The target is a cyanobacterial ferredoxin with the sequence MPTIKFVKEDAEVTAADGANLRQKAIDNGVDIYTFTGKMMNCGGYGQCALCVVEIAEGLENLSPRTAVEEKKLKKRPSNCRLACQTLVNGPISVVTKPKKKK

The starting design is a 64-residue minibinder with the sequence GNDWDWFVDRMEDMMEDVEDNGPRGAPRQFARIAREIRRRGIRSRRIRRMFRRMFYEYRRRYRN

The predicted pose of the binder on its target:
């Protein structure tokens, strides 16, 4: 079973193949949203461009990027994903709330 | 649309700066963003409501 490591939170979560990254974070008490994200997301299942995470390890173990991600993450490093669009199929390490580059 | 994405980017940039450098400059940044909304002719009720809500919640979070 894939292990999801949340680097900043020092937490590990096991998930079935195909688990939704956003949902697993929420279900396990991992806060993936910045202040802005908390205020502006729709709060719903399968939502929004505000759930950005950086994949430190295991990027190859994830579902392919969606069209939404390609559009919304143009200015982010290529190892960033939207947690709500990301299905986990193998071990990964995740950095929540990555800073935008200036 | 494009206005919403622009607005989200502005809020994210400002709040990242608040986290990095503290909240003291934020009122000026809110004022700047308000002027930009007017300059761009943005009439979106969604953006105006969220802008006011963000300012209110910023004050609640960082006044204490």
């Amino acid at each position: 079973m894939p292990t999801i490591k949340f680097v900043k939170e020092d937490a590990e979560v096991t998930a079935a193949d195909g688990a939704n990254l956003r949902q697993k974070a929420i279900d396990n008490g991992v806060d993936i949203y910045t202040f802005t994200g908390k205020m502006m997301n729709c709060g719903g299942y399968g939502q929004c461009a505000l759930c950005v995470v950086e994949i430190a390890e295991g990027l190859e173990n994830l579902s392919p990027r969606t069209a939404v991600e390609e559009k919304k993450l143009k200015k982010r490093p290529s190892n960033c994903r939207l947690a709500c669009q990301t299905l986990v199929n193998g071990p990964i390490s995740v950095v929540t709330k990555p800073k935008k580059k200036k | 649309g494009n206005d919403w994405d622009w607005f989200v980017d502005r809020m994210e940039d400002m709040m990242e700066d608040v986290e990095d450098n503290g909240p003291r400059g934020a009122p000026r940044q809110f004022a700047r963003i308000a002027r930009e909304i007017r300059r761009r002719g943005i009439r979106s009720r969604r953006i105006r409501r969220m802008f006011r809500r963000m300012f209110y919640e910023y004050r609640r979070r960082y006044r204490n």

The site on the target includes a helical stretch made up of Phe35, Thr36, Gly37, Lys38, Met39 and Met40, together with Lys72, also in a helix. Loops supply Thr34, Gln47, Leu50 and the run of Lys99, Lys100 and Lys101 near the C-terminus. All structures and outcomes described here are computed, and none has been measured. Each step mutates the running best, which at first is the starting design, a molecule that the prediction cannot place reliably on the target.

The first step, Asp17Val/Arg61Trp, probably costs affinity, according to the prediction. It replaces charged residues in the binder's first and third helices with hydrophobic ones. Such side chains can help when they find a complementary surface, but the binder has no dependable position before or after the change, so no contact accounts for the loss. The starting design is retained.

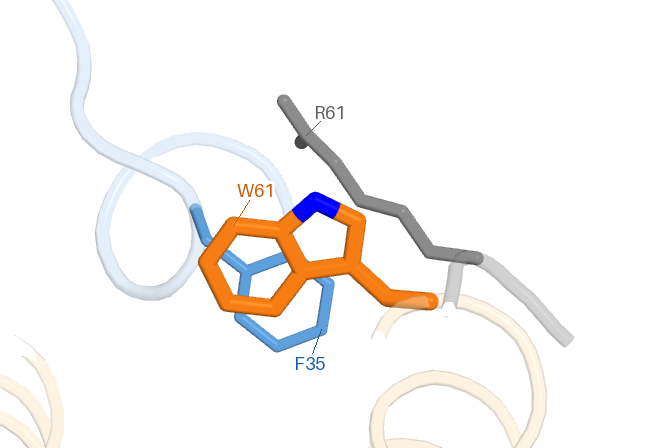
Arg61Trp near target Phe35, with the old side chain in gray, the new one in orange and the target in blue. Only one of the repeated predictions is pictured each time, with dashes for its possible hydrogen bonds; the text counts only contacts that most of the models share.

Against the running best, Met11Val/Glu16Asp likely loses on predicted binding. Both mutations shorten side chains in the first helix, and valine and aspartate are generally poorer helix formers than the residues they replace. A less stable helix is one possible cause, although the binder's placement remains too uncertain to examine the interface. The pair is discarded.

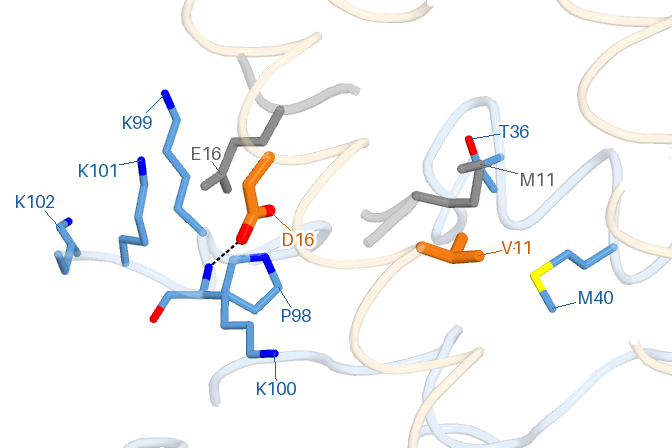
Met11Val/Glu16Asp, with target Thr36, Met40 and the stretch from Pro98 to Lys102.

The computed outcome of Asp5Gln/Phe7Tyr for engagement of the target is a loss. Near the start of the first helix, the step removes a negative charge and adds a hydroxyl to an aromatic ring. Neither version settles on the target, so the effects of the two mutations cannot be traced, and neither is kept.

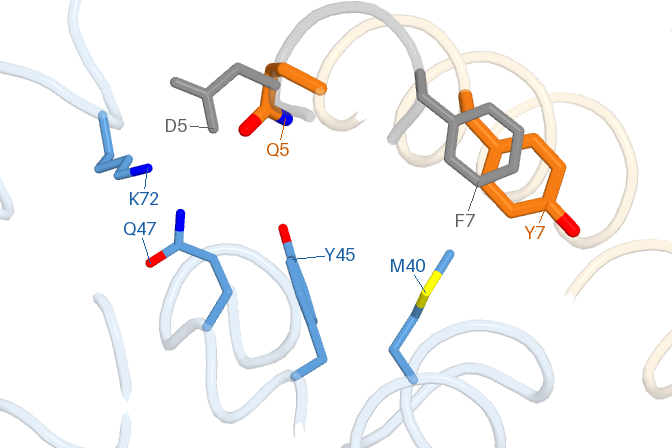
Asp5Gln/Phe7Tyr, with target Met40, Tyr45, Gln47 and Lys72.

For Asp13Glu/Glu57His, the prediction is a probable drop in affinity. The first mutation lengthens an acidic side chain in the first helix, while the second exchanges an acid in the third helix for a largely neutral ring. The binding mode is still unresolved and offers no explanation. The running best is unchanged.

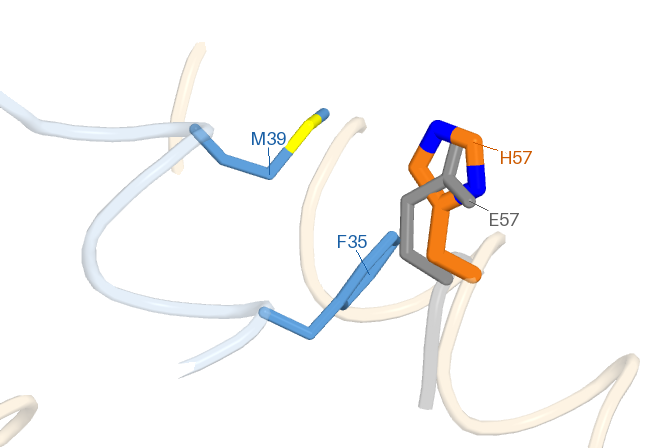
Glu57His, with target Phe35 and Met39.

Set beside the running best, Glu16Thr/Arg61Leu is expected to bind less well. It removes a charge from each of the same two helices and puts a β-branched residue, generally less comfortable in a helix, at position 16. Again no trustworthy arrangement emerges, and the mutations are dropped.

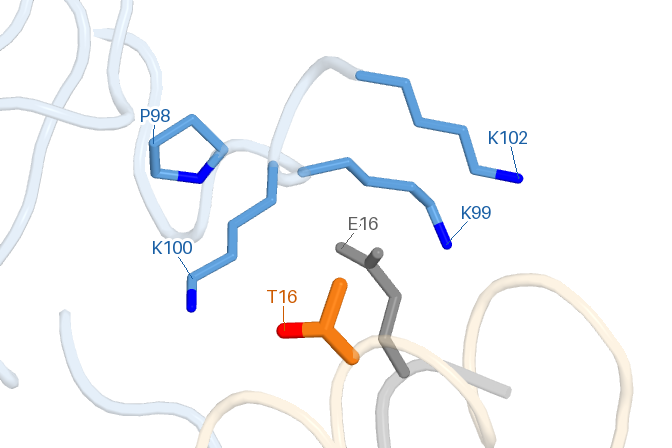
Glu16Thr, with target Pro98, Lys99, Lys100 and Lys102.

The modelled effect of Met50Trp on engagement is a loss. Because this mutation comes alone, the result belongs to the exchange of a flexible side chain for a large, rigid indole in the third helix. The ring may be harder to accommodate, but without a reliable complex that remains conjecture. The binder keeps Met50.

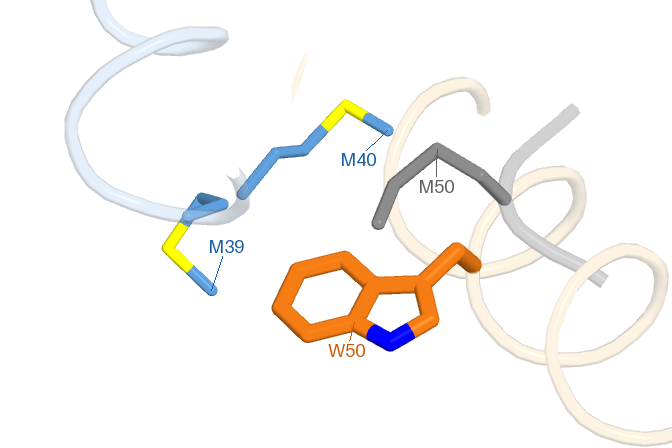
Met50Trp, with target Met39 and Met40.

Phe7Leu/Met15Trp reads as a probable gain in predicted affinity. The binder now takes up a defined position, with its first helix lying against the target. Leu7 rests on target Met40, and Trp15, two turns further along, lies against target Thr34, Phe35 and Lys97. Leucine offers a compact nonpolar partner for methionine, while an indole is broad enough to cover an aromatic ring and the aliphatic parts of neighbouring residues. Together they plausibly anchor the helix at separate points, although their individual contributions are unknown. Both are carried forward in the new running best.

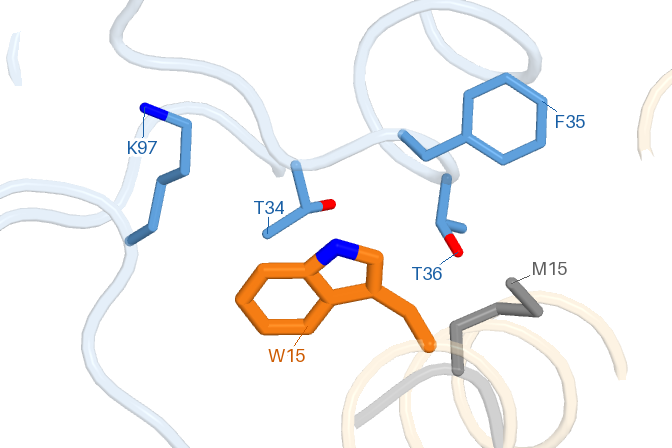
Met15Trp, with target Thr34, Phe35, Thr36 and Lys97.

Against this running best, Val8Ala likely wins on computed binding. Position 8, in the first helix, contacts target Met40 and Leu50 as either valine or alanine, but the interface shifts around it. Binder Trp4 gains a hydrogen bond to the backbone of target Met40, and in the third helix Met50 meets target Met39 and Met54 meets target Thr36. In exchange, binder Met11 gives up its backbone hydrogen bond to target Thr36 and its contact with Met40, and Trp15 leaves target Thr34. The smaller side chain may let the helices seat more favorably, and alanine's preference for helices may also help. Ala8 is adopted.

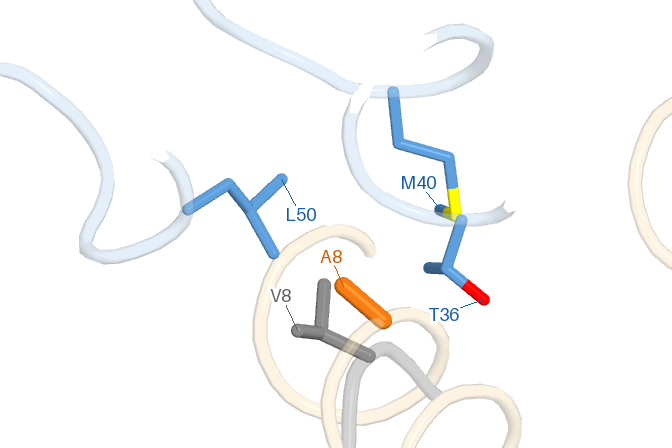
Val8Ala, with target Thr36, Met40 and Leu50.

The predicted outcome of Met14Leu is essentially no change in engagement. Neither side chain at this first-helix position makes lasting contact with the target. Both are hydrophobic and suit a helix, so the exchange presumably preserves any role in the binder's own fold. Met14 stays.

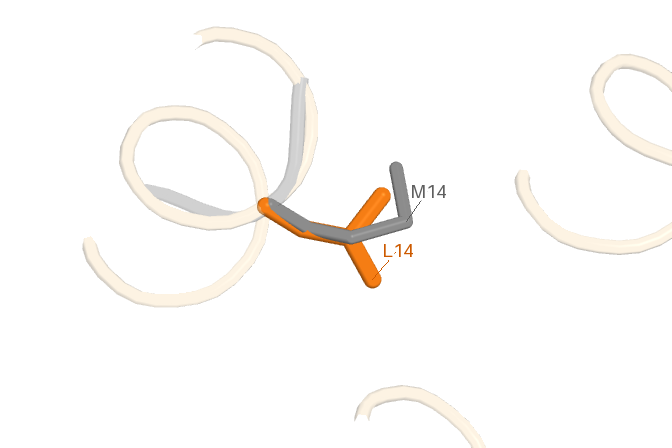
Met14Leu, with no target residue close enough to be drawn.

With Asp9Glu/Arg61Glu, modelled affinity probably falls. Binder Asp9 forms a salt bridge with target Lys100, whereas the longer glutamate only grazes that lysine. In the third helix, Arg61 brushes target Phe35, and Glu61 has no persistent contact. Keeping a negative charge evidently does not guarantee that an ion pair survives, but the loss could equally stem from the charge reversal at position 61. The pair is rejected.

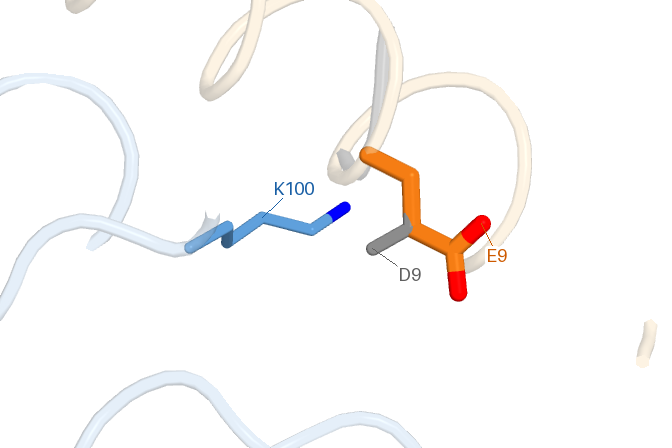
Asp9Glu, with target Lys100.

Compared with the running best, Asn2Pro likely ties on predicted binding. The position lies in the binder's N-terminal loop and stays clear of the target in both versions. The salt bridge between binder Asp9 and target Lys100 disappears here too, this time at no evident cost, which cautions against blaming it alone for the previous result. Asn2 is retained.

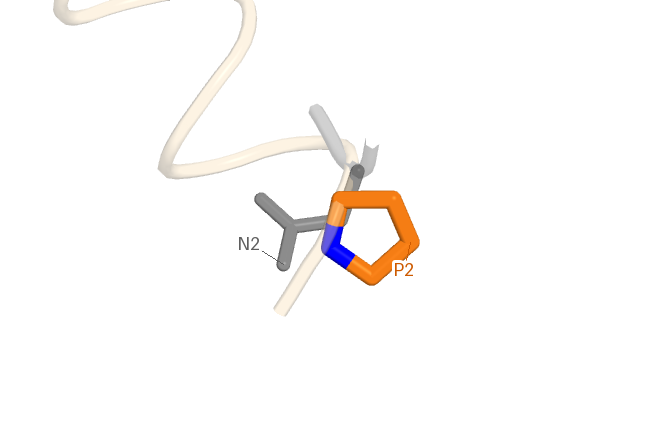
Asn2Pro, which has no target residue near enough to appear.

The computed outcome of Tyr58Phe/Arg63Leu for engagement is an improvement. Both positions are in the third helix. Tyr58 has no sustained contact with the target, but Phe58 settles against target Phe35, while position 63 remains off the interface. Elsewhere, binder Met11 recovers its backbone hydrogen bond to target Thr36, Trp15 returns to Thr34, and Glu57 comes against Met39, although Met54 loses Thr36. Removing the hydroxyl may make the ring easier to bury beside another phenylalanine. An indirect contribution from Leu63 cannot be excluded, and both mutations enter the running best.

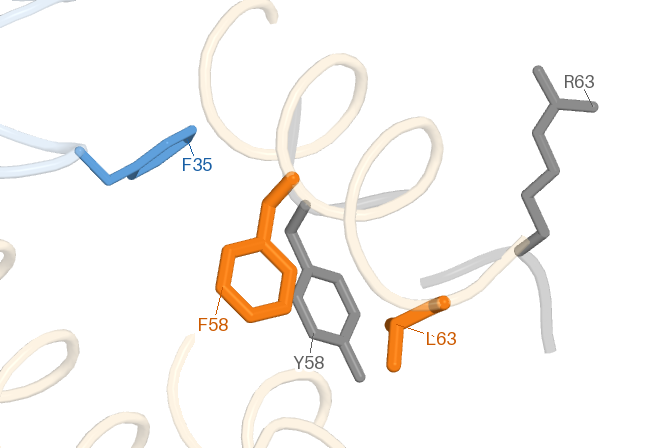
Tyr58Phe/Arg63Leu near target Phe35, with the old binder superimposed on the new pose.

For Met54Pro, the prediction points to a large loss of affinity. Binder Met54 lies against target Phe35, Met39 and Met40, and with proline in its place the binder can no longer be positioned reliably. Proline lacks both the reach of methionine and the backbone amide hydrogen needed within a helix. The mutation therefore probably removes central hydrophobic packing and distorts the third helix at the same time. Met54 is kept.

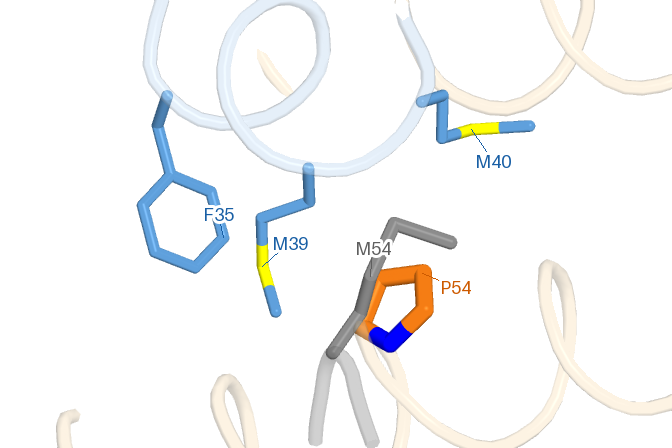
Met54Pro, with target Phe35, Met39 and Met40.

Against the running best, Glu19Gln/Tyr62Trp is expected to bind about equally well. Glu19, in the first helix, has only a glancing contact with target Lys99, which glutamine does not maintain. At position 62, in the third helix, tryptophan rests on target Phe35 as tyrosine does. Binder Glu12 gains a backbone hydrogen bond to target Thr36 and Met54 regains contact with that threonine, without any net benefit. Either aromatic ring seems adequate here, and the running best stands.

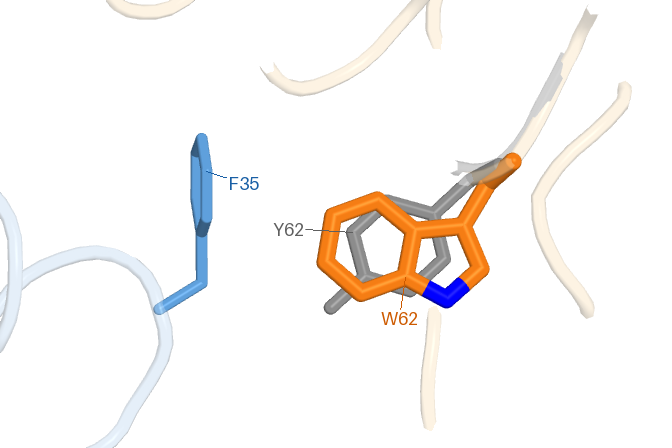
Tyr62Trp, with target Phe35.

The modelled effect of Tyr56Arg/Arg61Gln on engagement is negligible. Position 56 of the third helix does not engage the target with either residue. Arg61 now skims target Lys38, and Gln61 skims Phe35 instead. Removing a positive charge near a lysine might seem useful, but the contact is apparently too marginal to matter. Neither mutation is adopted.

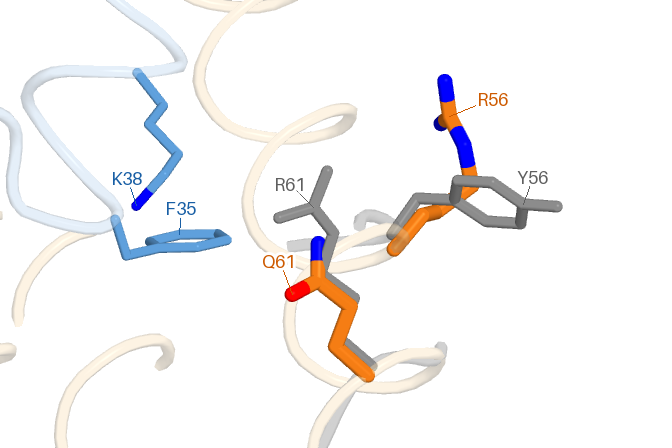
Tyr56Arg/Arg61Gln, with target Phe35 and Lys38.

Arg48Ile/Arg61Gln probably makes no real difference to predicted affinity. Position 48, earlier in the third helix, has no stable contact as arginine or isoleucine, and Gln61 again trades a light touch on target Lys38 for one on Phe35. A similar result with a different partner mutation suggests that glutamine is tolerated at this peripheral position. The running best keeps both arginines.

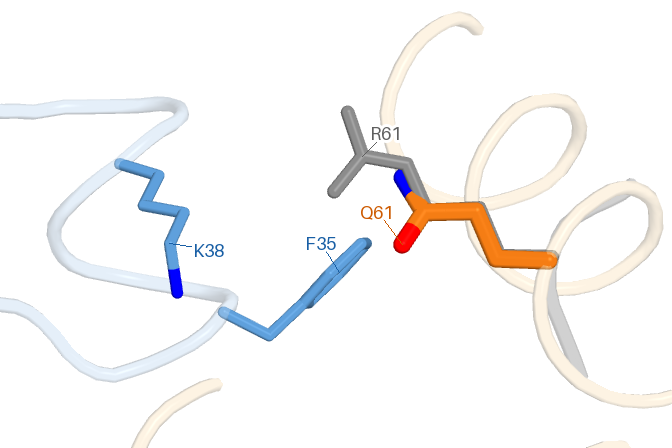
Arg61Gln, with target Phe35 and Lys38.

Relative to the running best, Leu7Tyr/Glu19Tyr likely loses heavily on computed binding. Tyr7 still contacts target Met40, and Tyr19 loses the faint contact with target Lys99. Between them along the first helix, Met11 loses both its backbone hydrogen bond and its packing with target Thr36, and Trp15 parts from Thr34. New contacts of binder Met54 with target Thr36 and of Arg61 with Phe35 do not compensate. A bulky ring at position 7 may displace the helix, which would fit the unsettled binding of the earlier Phe7 and Tyr7 designs. Tyr19 could also be responsible, even though glutamine was tolerated there. Both mutations are discarded.

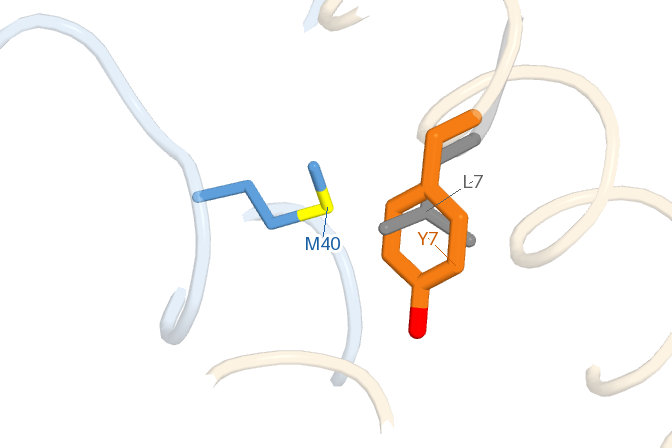
Leu7Tyr, with target Met40.

The predicted outcome of Glu57Ser for engagement is no appreciable change. Serine at this third-helix position contacts target Phe35 and Met39, just as glutamate does. These nonpolar partners offer no charge to pair with, which may explain why the carboxylate is dispensable. Glu57 remains.

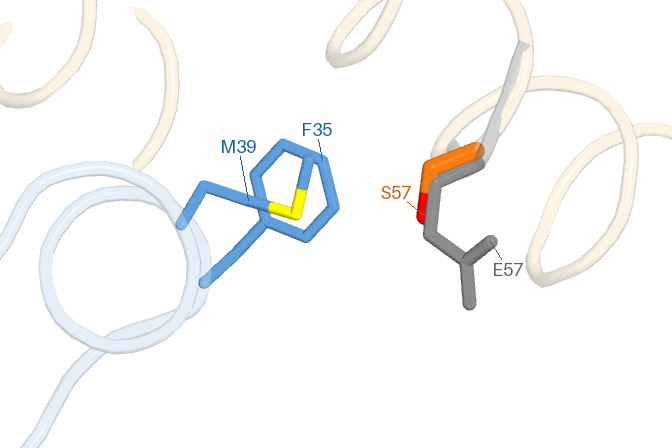
Glu57Ser, with target Phe35 and Met39.

The best design overall thus carries Phe7Leu/Val8Ala/Met15Trp/Tyr58Phe/Arg63Leu. It is predicted to bind far better than the starting design, and its interface is modelled with confidence.

Its sequence is GNDWDWLADRMEDMWEDVEDNGPRGAPRQFARIAREIRRRGIRSRRIRRMFRRMFYEFRRRYLN

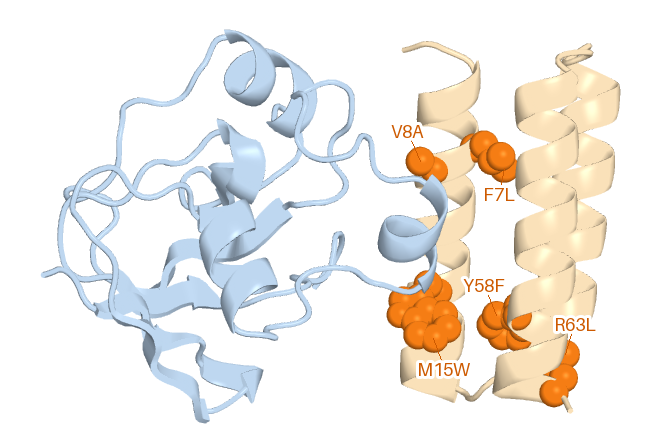
The whole final complex, with the target in pale blue, the binder in pale orange and the side chains that differ from the start as orange spheres.

Against this target, the predictions favor two helices that together cover the hydrophobic surface of Phe35, Met39 and Met40. In the binder's first helix, Trp4, Leu7 and Ala8 gather around target Met40, with Trp4 also hydrogen bonding to its backbone and Ala8 reaching Leu50. The preference for alanine over valine at position 8 is directly isolated, whereas an aliphatic residue at 7 and a broad aromatic at 15, over target Thr34 and Phe35, are supported as a pair. In the third helix, the favored arrangement has flexible methionines at 50 and 54 over the target's methionines, Arg53 alongside Met39, and Phe58 and an aromatic residue at 62 against Phe35.

Polar contacts border this core in the model. Binder Met11 makes a backbone hydrogen bond to target Thr36, and Glu12 hydrogen bonds to Thr34. Acidic residues suit the target's lysines: Asp5 pairs with Lys72, Asp13 with Lys100 and Asp20 with Lys99, while Glu16 lies along Lys99 and Lys100 and hydrogen bonds to the latter's backbone. None of these was tested in isolation, nor was binder Arg10, which places a like charge near target Lys100.

The predictions argue most strongly against proline at position 54, and against the combination of tyrosines at 7 and 19. They also disfavor added bulk at 8 and, on the evidence of a design without a settled binding mode, tryptophan at 50. The substitutions tried at 2, 14, 48 and 56, away from the interface, leave predicted binding much as it is. The favored binder places side chains of the appropriate size on the target's hydrophobic patch, holds them on intact helices, and presents acidic residues to the surrounding lysines.